# Substitutions in a nanobody against the hydrolase TatD

The target is the hydrolase TatD from Sutterellaceae: MTGMRLFDSHCHINSKEFDEDREEVIARMKESGLTGAVVIGCEDPELKPLRALLSQHPGYLWGAWALHPEYQDVDHEPTVEEICSANADPNFVAVGETGLDYYWHKPPCPWQVERFLRHIEAAKRLGKPLIIHARDAESEAVDILKSENAGETGFVLHCFSSTAEVAKKALDAGGMIGINGNMTFKRSVAIQDACAAIPMDRILAETDCPYLAPVPKRGRRNEPSFVAYTVAKIAALHQIAAEEAARMTEANARRFFRLPPPVSGE

The starting nanobody, numbered sequentially along its chain, is: QVQLVETGGGLVQPGGSLKLSCAASGSTFSIYVMGWYRQAPGKQRELVATMSTFSGIKSEDSVKGRFTISRDNAKNTVYLQMNSLKPEDTAVYYCNAAGDVDRDYDYWGQGTQVTVSS

This is the structural model for those sequences.
């Protein structure tokens, strides 16, 4: 037995950084005990290749699509109907990555809020949860999610980089918290304190690969198999065994994304 | 492991232009937030401009409209186009590659001198 049962709740293995070795990366996922991953598309040109990748790995790779909040001045803002159509296939298990980014775009950003609201409406129509990007905007993003009742179908604050107080606000609104490799960094004391305070059943483990490789893999291209290092740190902060934290976060992901149980290997 | 080498510095008159280049090697370039910092004599190193892995650009107010950051991922290079240079822009300019929000694990070049004087 490998002893580890893992899930990467947020990755970009569809990105060009993996074009030369994507199949080897997926092989390492399976060898490391990953039972699946959610692969994220962030703009229109990614959608067709994302669908192709998911179809090559049925029951193992799942998808989500949205127009990322960082993209300003796009040629076409997707309508609610277009977002629904993009995510309609059962292999698409969430609407995301959507939300607010006030780090790269100084507020006010009404175009981000309008885009965010369209994605929230699409998720409601589909009955699918949301994957949320929030940077220097976490409190406002949660306020919008709460006012839209997004906790009913579910949402996750992906790549959490804030405080325990912000995490509590999101949890109180019915959200989940996405913990990735940045939490393992020496300077990430506030994120580590928040992680320790979040109940284990509200944590999703993720990589956000190719970005933000966890300790001790810093400086390398991140990949989904490295989620094991983030899970080990989660386990240490919660004072539980790494195998237990892996099982719990994998189960959290399957519940949140409404995934079927893993085929065989029970 | 990213290695960064800056070029393009020099002596220029006020109102002049320079284009700095920073060549990166040793790792996947596109996964880093790339930035330019500067340090004038007797001052702390300060941000000039930074560029996200996506499309975000952030510049200090004092250089907005005059300095433009750009990147060419195919050449593993980040640029700083500096126009309308002022004596106050005199500094050593450093290239930085960082894992976004986490200044805890980043890479620095050796720096290139920019001197703006008559």
């Amino acid at each position: 037995m490998t002893g580890m049962r893992l899930f990467d709740s947020h990755c970009h293995i569809n990105s060009k950084e993996f074009d030369e070795d994507r199949e080897e990366v997926i092989a390492r996922m399976k060898e490391s005990g990953l039972t699946g991953a959610v692969v994220i598309g962030c703009e229109d040109p990614e959608l067709k290749p994302l669908r192709a990748l998911l179809s090559q790995h049925p029951g193992y790779l799942w998808g989500a699509w949205a127009l990322h909040p960082e993209y300003q001045d796009v040629d076409h803002e997707p309508t609610v109907e277009e977002i629904c159509s993009a995510n309609a296939d059962p292999n698409f298990v969430a609407v995301g990555e959507t939300g607010l980014d006030y780090y790269w775009h100084k507020p006010p950003c009404p175009w981000q809020v309008e885009r965010f609201l369209r994605h929230i409406e699409a998720a409601k129509r589909l009955g699918k949860p949301l994957i949320i990007h929030a940077r220097d905007a976490e409190s406002e993003a949660v306020d919008i999610l709460k006012s839209e009742n997004a906790g009913e179908t579910g949402f996750v604050l992906h790549c959490f980089s804030s405080t325990a107080e912000v995490a509590k606000k999101a949890l109180d609104a019915g959200g989940m918290i996405g913990i990735n490799g940045n939490m393992t960094f020496k300077r990430s004391v506030a994120i580590q304190d928040a992680c320790a305070a979040i109940p284990m059943d509200r944590i999703l483990a993720e990589t956000d690969c190719p970005y933000l490789a966890p300790v001790p893999k810093r400086g390398r291209r991140n990949e989904p198999s490295f989620v094991a290092y983030t899970v080990a740190k989660i386990a240490a902060l919660h004072q539980i065994a790494a195998e237990e934290a892996a099982r719990m976060t994998e189960a959290n992901a399957r519940r949140f994304f409404r995934l079927p149980p893993p085929v065989s290997g029970e | 492991q990213v290695q960064l080498v800056e070029t393009g510095g020099g002596l220029v008159q006020p109102g002049g232009s320079l284009k700095l280049s920073c060549a990166a090697s040793g790792s996947t370039f596109s996964i880093y937030v790339m930035g330019w910092y500067r340090q004038a004599p007797g001052k702390q190193r300060e941000l000039v401009a930074t560029m996200s892995t996506f499309s975000g650009i952030k510049s200090e107010d004092s250089v907005k409209g005059r300095f433009t950051i750009s990147r060419d991922n195919a050449k593993n290079t980040v640029y700083l186009q500096m126009n309308s240079l002022k004596p106050e822009d005199t500094a050593v300019y450093y290239c930085n590659a960082a894992g976004d929000v986490d200044r805890d694990y980043d890479y620095w070049g050796q720096g290139t001198q920019v001197t703006v004087s008559s």

All structures and outcomes described here are computed, and none has been measured.

Round 1. In the Arg103 to Glu variant, predicted binding is about as strong as in the parent sequence, the best design so far. The binder's Arg103, in CDR3, only grazes target Tyr103, and Glu only grazes target Arg187. Such a peripheral position probably explains why reversing the charge matters so little. Arg stays.

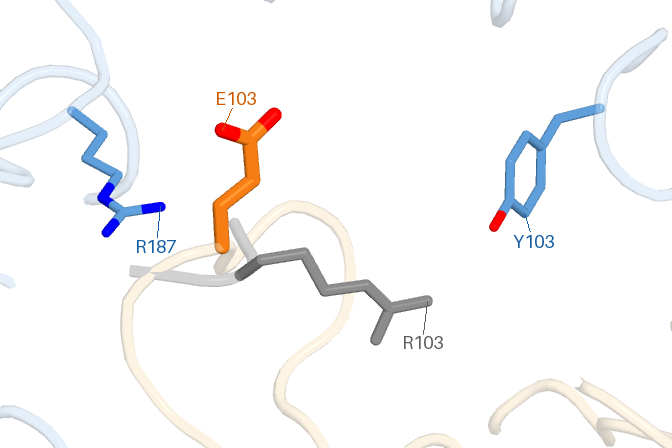
Arg103 to Glu near target Tyr103 and Arg187, with the old side chain gray, the new one orange and target residues blue. Each close-up shows one of several predicted models, with close polar atoms joined by dashes; a bond that most other predictions lack is treated as absent in the text.

Round 2. Changing Ser55 to Tyr gives a greatly impaired binder in the prediction. In CDR2, Ser55 hydrogen-bonds to the backbone of target Glu70 and rests against target Tyr71. The variant cannot be placed reliably on the target, perhaps because a ring does not fit where the small hydroxyl does. Ser is kept.

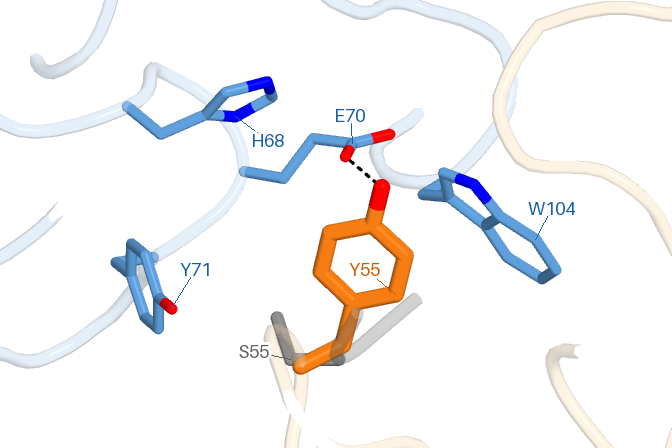
Ser55 to Tyr, with target His68, Glu70, Tyr71 and Trp104.

Round 3. Carrying Ile31 to Pro, the binder is expected to interact more weakly than the parent sequence. Ile31, in CDR1, lies against target Pro210 and Tyr211, whereas proline just brushes Tyr211. Binder Ser30 and Tyr32 gain contacts, but CDR2 loses packing on Tyr211 and the hydrogen bonds from Ser55 and Gly56 to target Glu70. The compact, rigid proline seems to cover this hydrophobic patch poorly and unsettle the neighboring loop, and it is dropped.

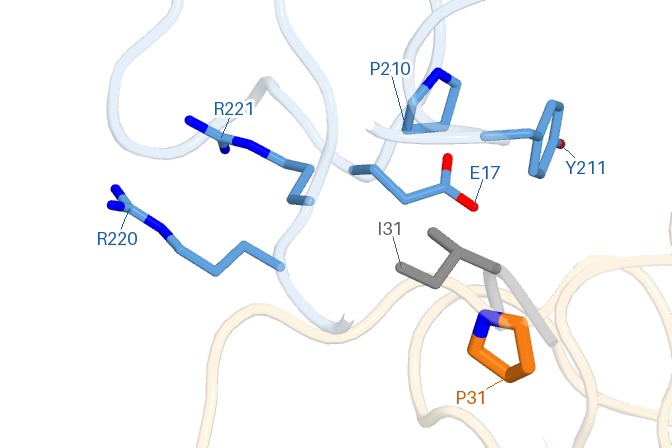
Ile31 to Pro, with target residues including Pro210 and Tyr211.

Round 4. With Asp100 to Ile, modelled binding is far weaker than in the parent sequence. Asp100, in CDR3, forms a salt bridge with target Arg135, which a hydrocarbon side chain cannot do. The variant has no trustworthy pose, so the lost charge pair is only a likely cause. Asp stays.

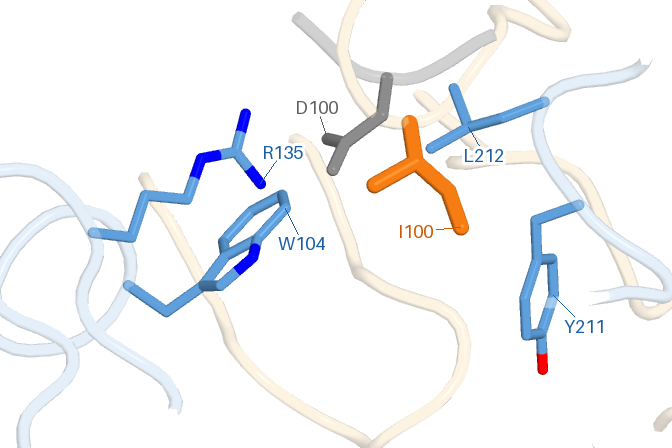
Asp100 to Ile, with target Trp104, Arg135, Tyr211 and Leu212.

Round 5. Val101 to Ala yields a roughly equivalent binder by prediction. This CDR3 valine makes only glancing contact with target Arg135 and Asn182, and alanine still skims Arg135. Trimming a side chain that contributes so little appears to cost little. The parent sequence is unchanged.

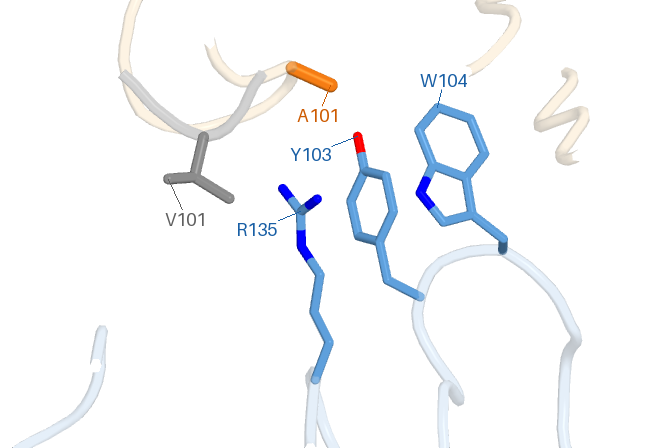
Val101 to Ala, with the old binder laid onto the new pose near target Tyr103, Trp104 and Arg135.

Round 6. Carrying Asp104 to Lys, the binder forms a much weaker computed interaction than the parent sequence. Asp104, in CDR3, sits against target Arg187, so the substitution would put one positive charge beside another. Repulsion is a reasonable inference, although there is no dependable model of this complex to inspect. Asp is retained.

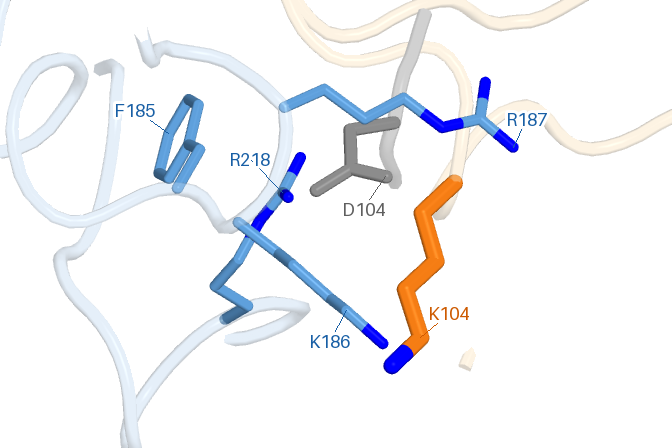
Asp104 to Lys, with target Phe185, Lys186, Arg187 and Arg218.

Round 7. In the Ser52 to His variant, predicted binding falls far below that of the parent sequence. Ser52, in CDR2, hydrogen-bonds to target Glu70 while tucked against target Trp104. Histidine can also form hydrogen bonds, but its ring is probably too large for this space, and no convincing pose emerges. Ser stays.

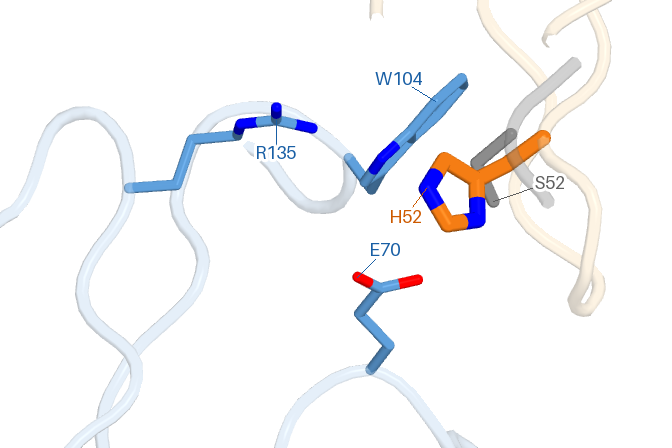
Ser52 to His, with target Glu70, Trp104 and Arg135.

Round 8. Phe54 to Arg gives a predicted improvement. In CDR2, Phe54 contacts target Cys42, His68, Glu70, Tyr71 and Tyr211. Arginine keeps His68, Glu70 and Tyr71 and gives up the others, so broader packing cannot be the explanation. More likely, a positive side chain suits a site with the acidic target residues Glu70 and Glu97 nearby. This variant becomes the parent sequence.

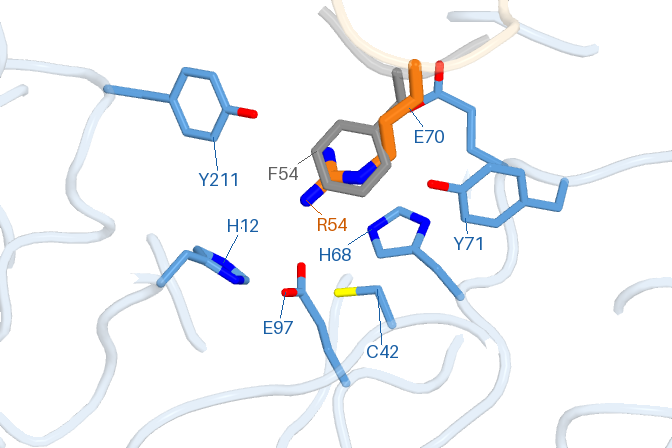
Phe54 to Arg, with target residues including His68, Glu70, Tyr71 and Glu97.

Round 9. Carrying Tyr105 to Leu, the binder is expected to hold the target about as well as the parent sequence does. This CDR3 tyrosine lies along target Arg218 and Gly219, while leucine reaches only Gly219. The ring's contact with Arg218 seems dispensable, but nothing is gained, so Tyr remains.

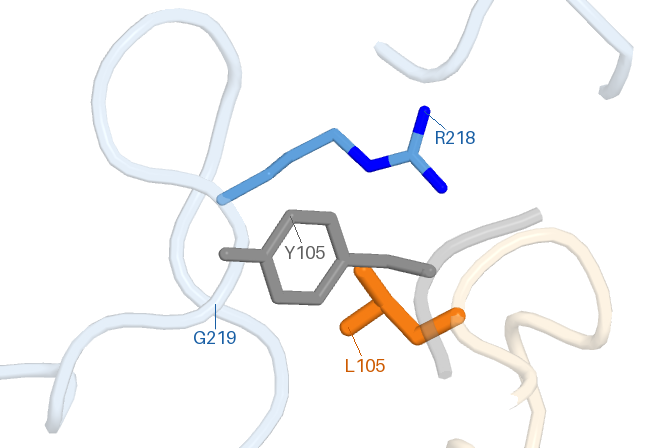
Tyr105 to Leu, with target Arg218 and Gly219.

Round 10. In the Thr53 to Val variant, modelled binding is stronger than in the parent sequence. Both residues press against target Tyr211 from CDR2, and the variant loses a backbone hydrogen bond from binder Asp100 to target Arg135, so the contacts alone do not explain the gain. Valine has threonine's shape with a methyl in place of the hydroxyl, which may suit an aromatic neighbor better. Val53 joins Arg54 in the parent sequence.

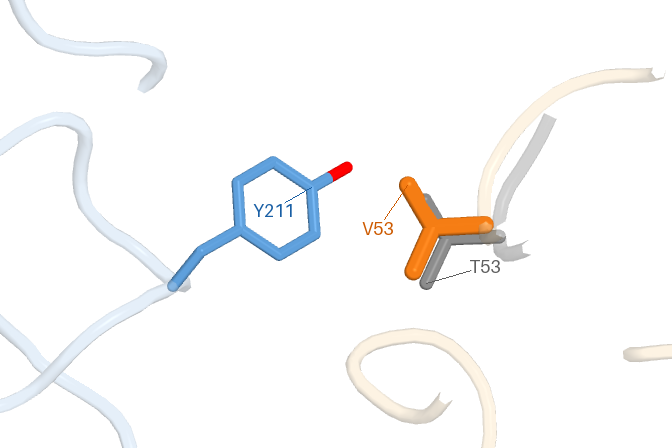
Thr53 to Val, with target Tyr211.

Round 11. Gly56 to Ala makes a binder predicted to be about equivalent. The backbone of Gly56, in CDR2, hydrogen-bonds to target Glu70, whereas alanine touches target Trp104 instead. Binder Ser55 also loses its hydrogen bonds to Glu70, and Thr28 leaves target Glu17, while Tyr105 gains a hydrogen bond to the backbone of target Arg218. These changes may roughly cancel. Gly is kept.

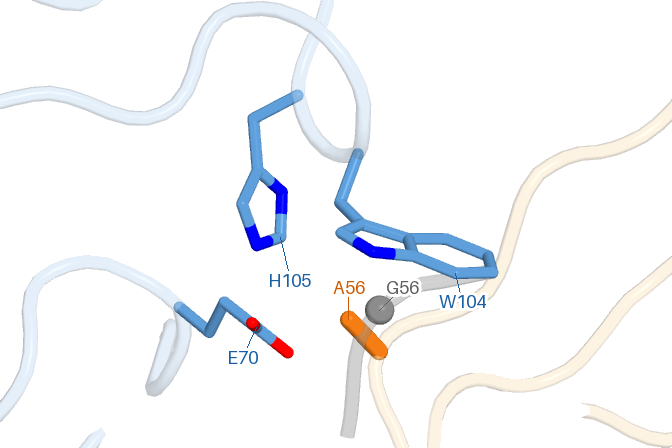
Gly56 to Ala, with target Glu70, Trp104 and His105.

Round 12. Carrying Asp100 to Ala, the binder has a far weaker predicted interaction than the parent sequence. The salt bridge to target Arg135 gives way to a backbone hydrogen bond, and binder Ser55 loses its hold on target Glu70 and Tyr71. Since both small alanine and bulky isoleucine fare badly here, the missing carboxylate is a likelier cause than size. Asp stays.

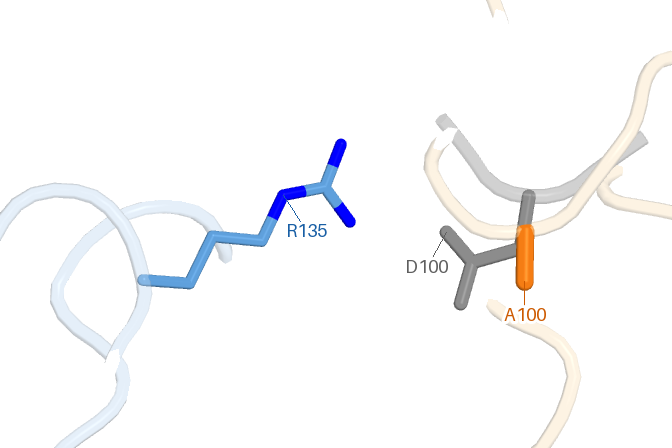
Asp100 to Ala, with target Arg135.

Round 13. With Asp100 to Asn, computed binding is weaker than in the parent sequence. Asparagine is close to aspartate in shape but neutral. It loses the salt bridge to target Arg135 and only grazes target Phe185, Leu212 and Arg218. Binder Val101 picks up target Tyr103, while Asp102 leaves target Phe185 and Thr28 leaves target Glu17. The milder penalty suggests that a polar group helps but cannot replace the charge. Asp is again retained.

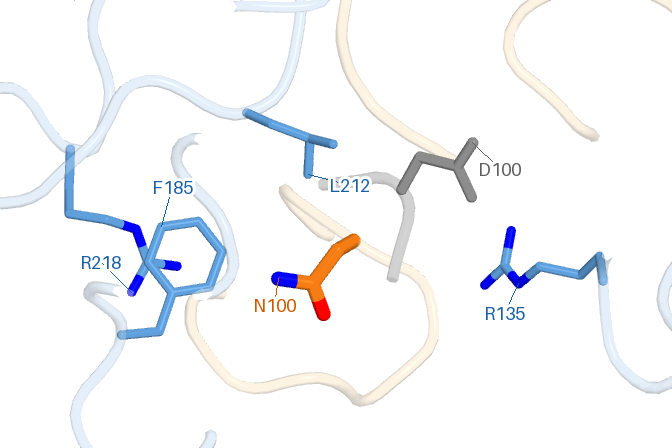
Asp100 to Asn, with target Arg135, Phe185, Leu212 and Arg218.

Round 14. Tyr105 to Leu, now made alongside Val53, again gives a roughly equivalent binder in the prediction. Leucine keeps target Gly219 and loses Arg218, and binder Thr28 slips off target Glu17. The agreement with round 9 suggests that the ring is not essential. The parent sequence keeps Tyr.

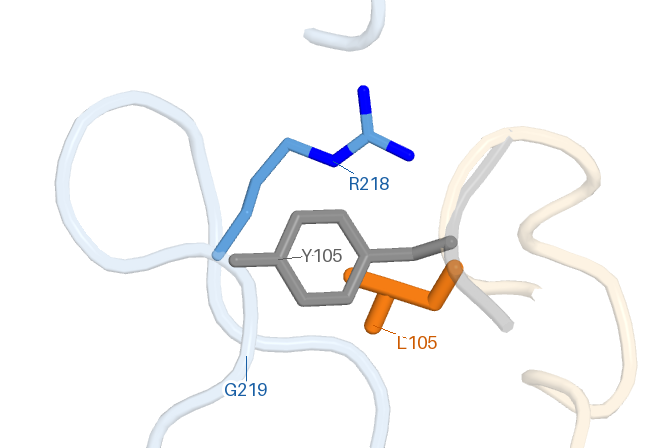
Tyr105 to Leu, shown beside target Arg218 and Gly219.

Round 15. Carrying Val101 to Tyr, the binder is predicted to interact more strongly than the parent sequence. Valine here now touches target Leu212. Tyrosine keeps that contact and extends to target Arg135, Cys159 and Ser161, although binder Thr28 loses target Glu17. Together with the neutral alanine result, this suggests unused space that a larger side chain can fill, with a ring well suited to lying against arginine. Tyr101 is carried forward.

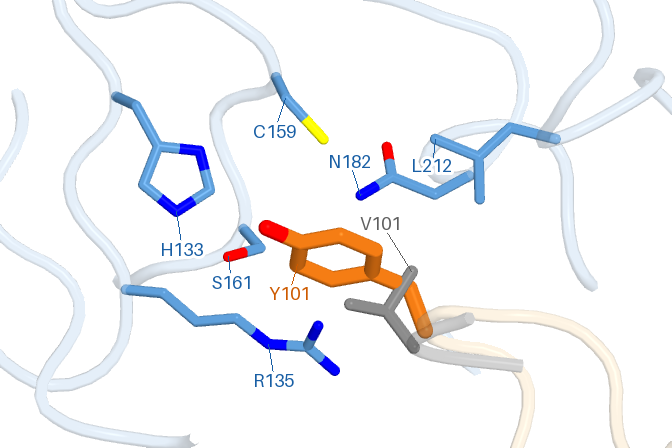
Val101 to Tyr, with target residues including Arg135, Cys159, Ser161 and Leu212.

Round 16. In the Tyr105 to Phe variant, modelled binding is about as strong as in the parent sequence. Phenylalanine preserves the packing against target Arg218 and Gly219 but lacks the hydrogen bond that tyrosine now makes to the Arg218 backbone. That bond appears to add little, consistent with the tolerance of leucine. Tyr stays.

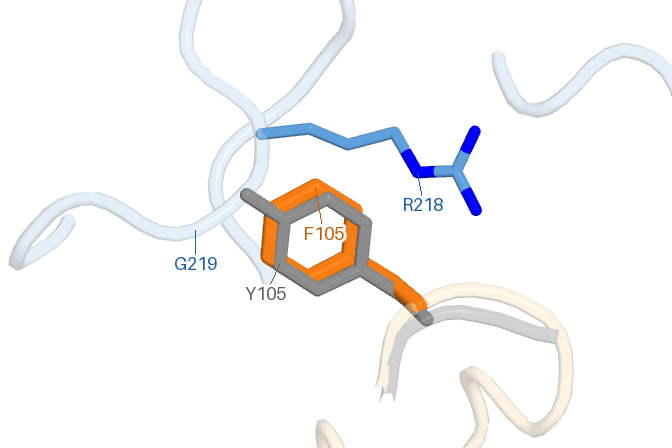
Tyr105 to Phe, with target Arg218 and Gly219.

The best design combines Thr53 to Val, Phe54 to Arg and Val101 to Tyr. It is predicted to bind far better than the starting nanobody, and its interface is modelled with confidence.

Its sequence is: QVQLVETGGGLVQPGGSLKLSCAASGSTFSIYVMGWYRQAPGKQRELVATMSVRSGIKSEDSVKGRFTISRDNAKNTVYLQMNSLKPEDTAVYYCNAAGDYDRDYDYWGQGTQVTVSS

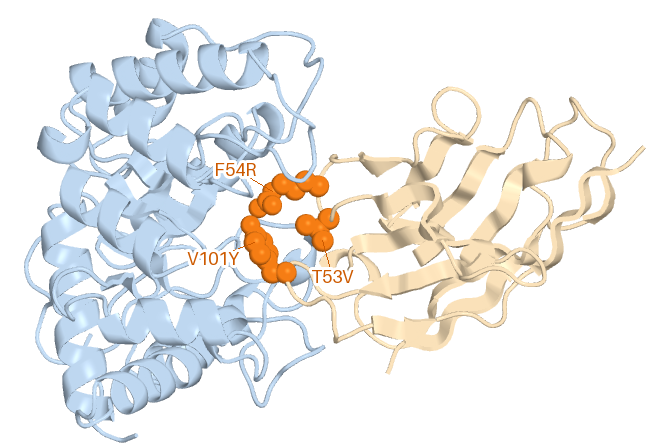
The whole final complex, with the target pale blue, the binder pale orange and the side chains that differ from the start as orange spheres.

Against this target, the predictions favor matching charges on a surface made mostly of loops. In CDR3, Asp100 pairs with target Arg135, and every neutral replacement tried is worse. Asp104 pairs with target Arg187 in the final model, and lysine should be avoided there. Asp102 pairs with target Arg218, though it was never varied. In CDR2 the preference is for a positive charge at position 54, where arginine forms salt bridges with target Glu70 and Glu97 in the final model.

Around these pairs, the predictions favor small serines at binder positions 52 and 55, beside target Glu70, and disfavor the rings tried there. They prefer hydrophobic side chains against target Tyr211, with Ile over Pro at position 31 and Val over Thr at 53. A large aromatic residue suits position 101, reaching toward target Arg135, Cys159 and Ser161. Binder positions 56, 103 and 105 tolerate the substitutions tried, with no predicted gain.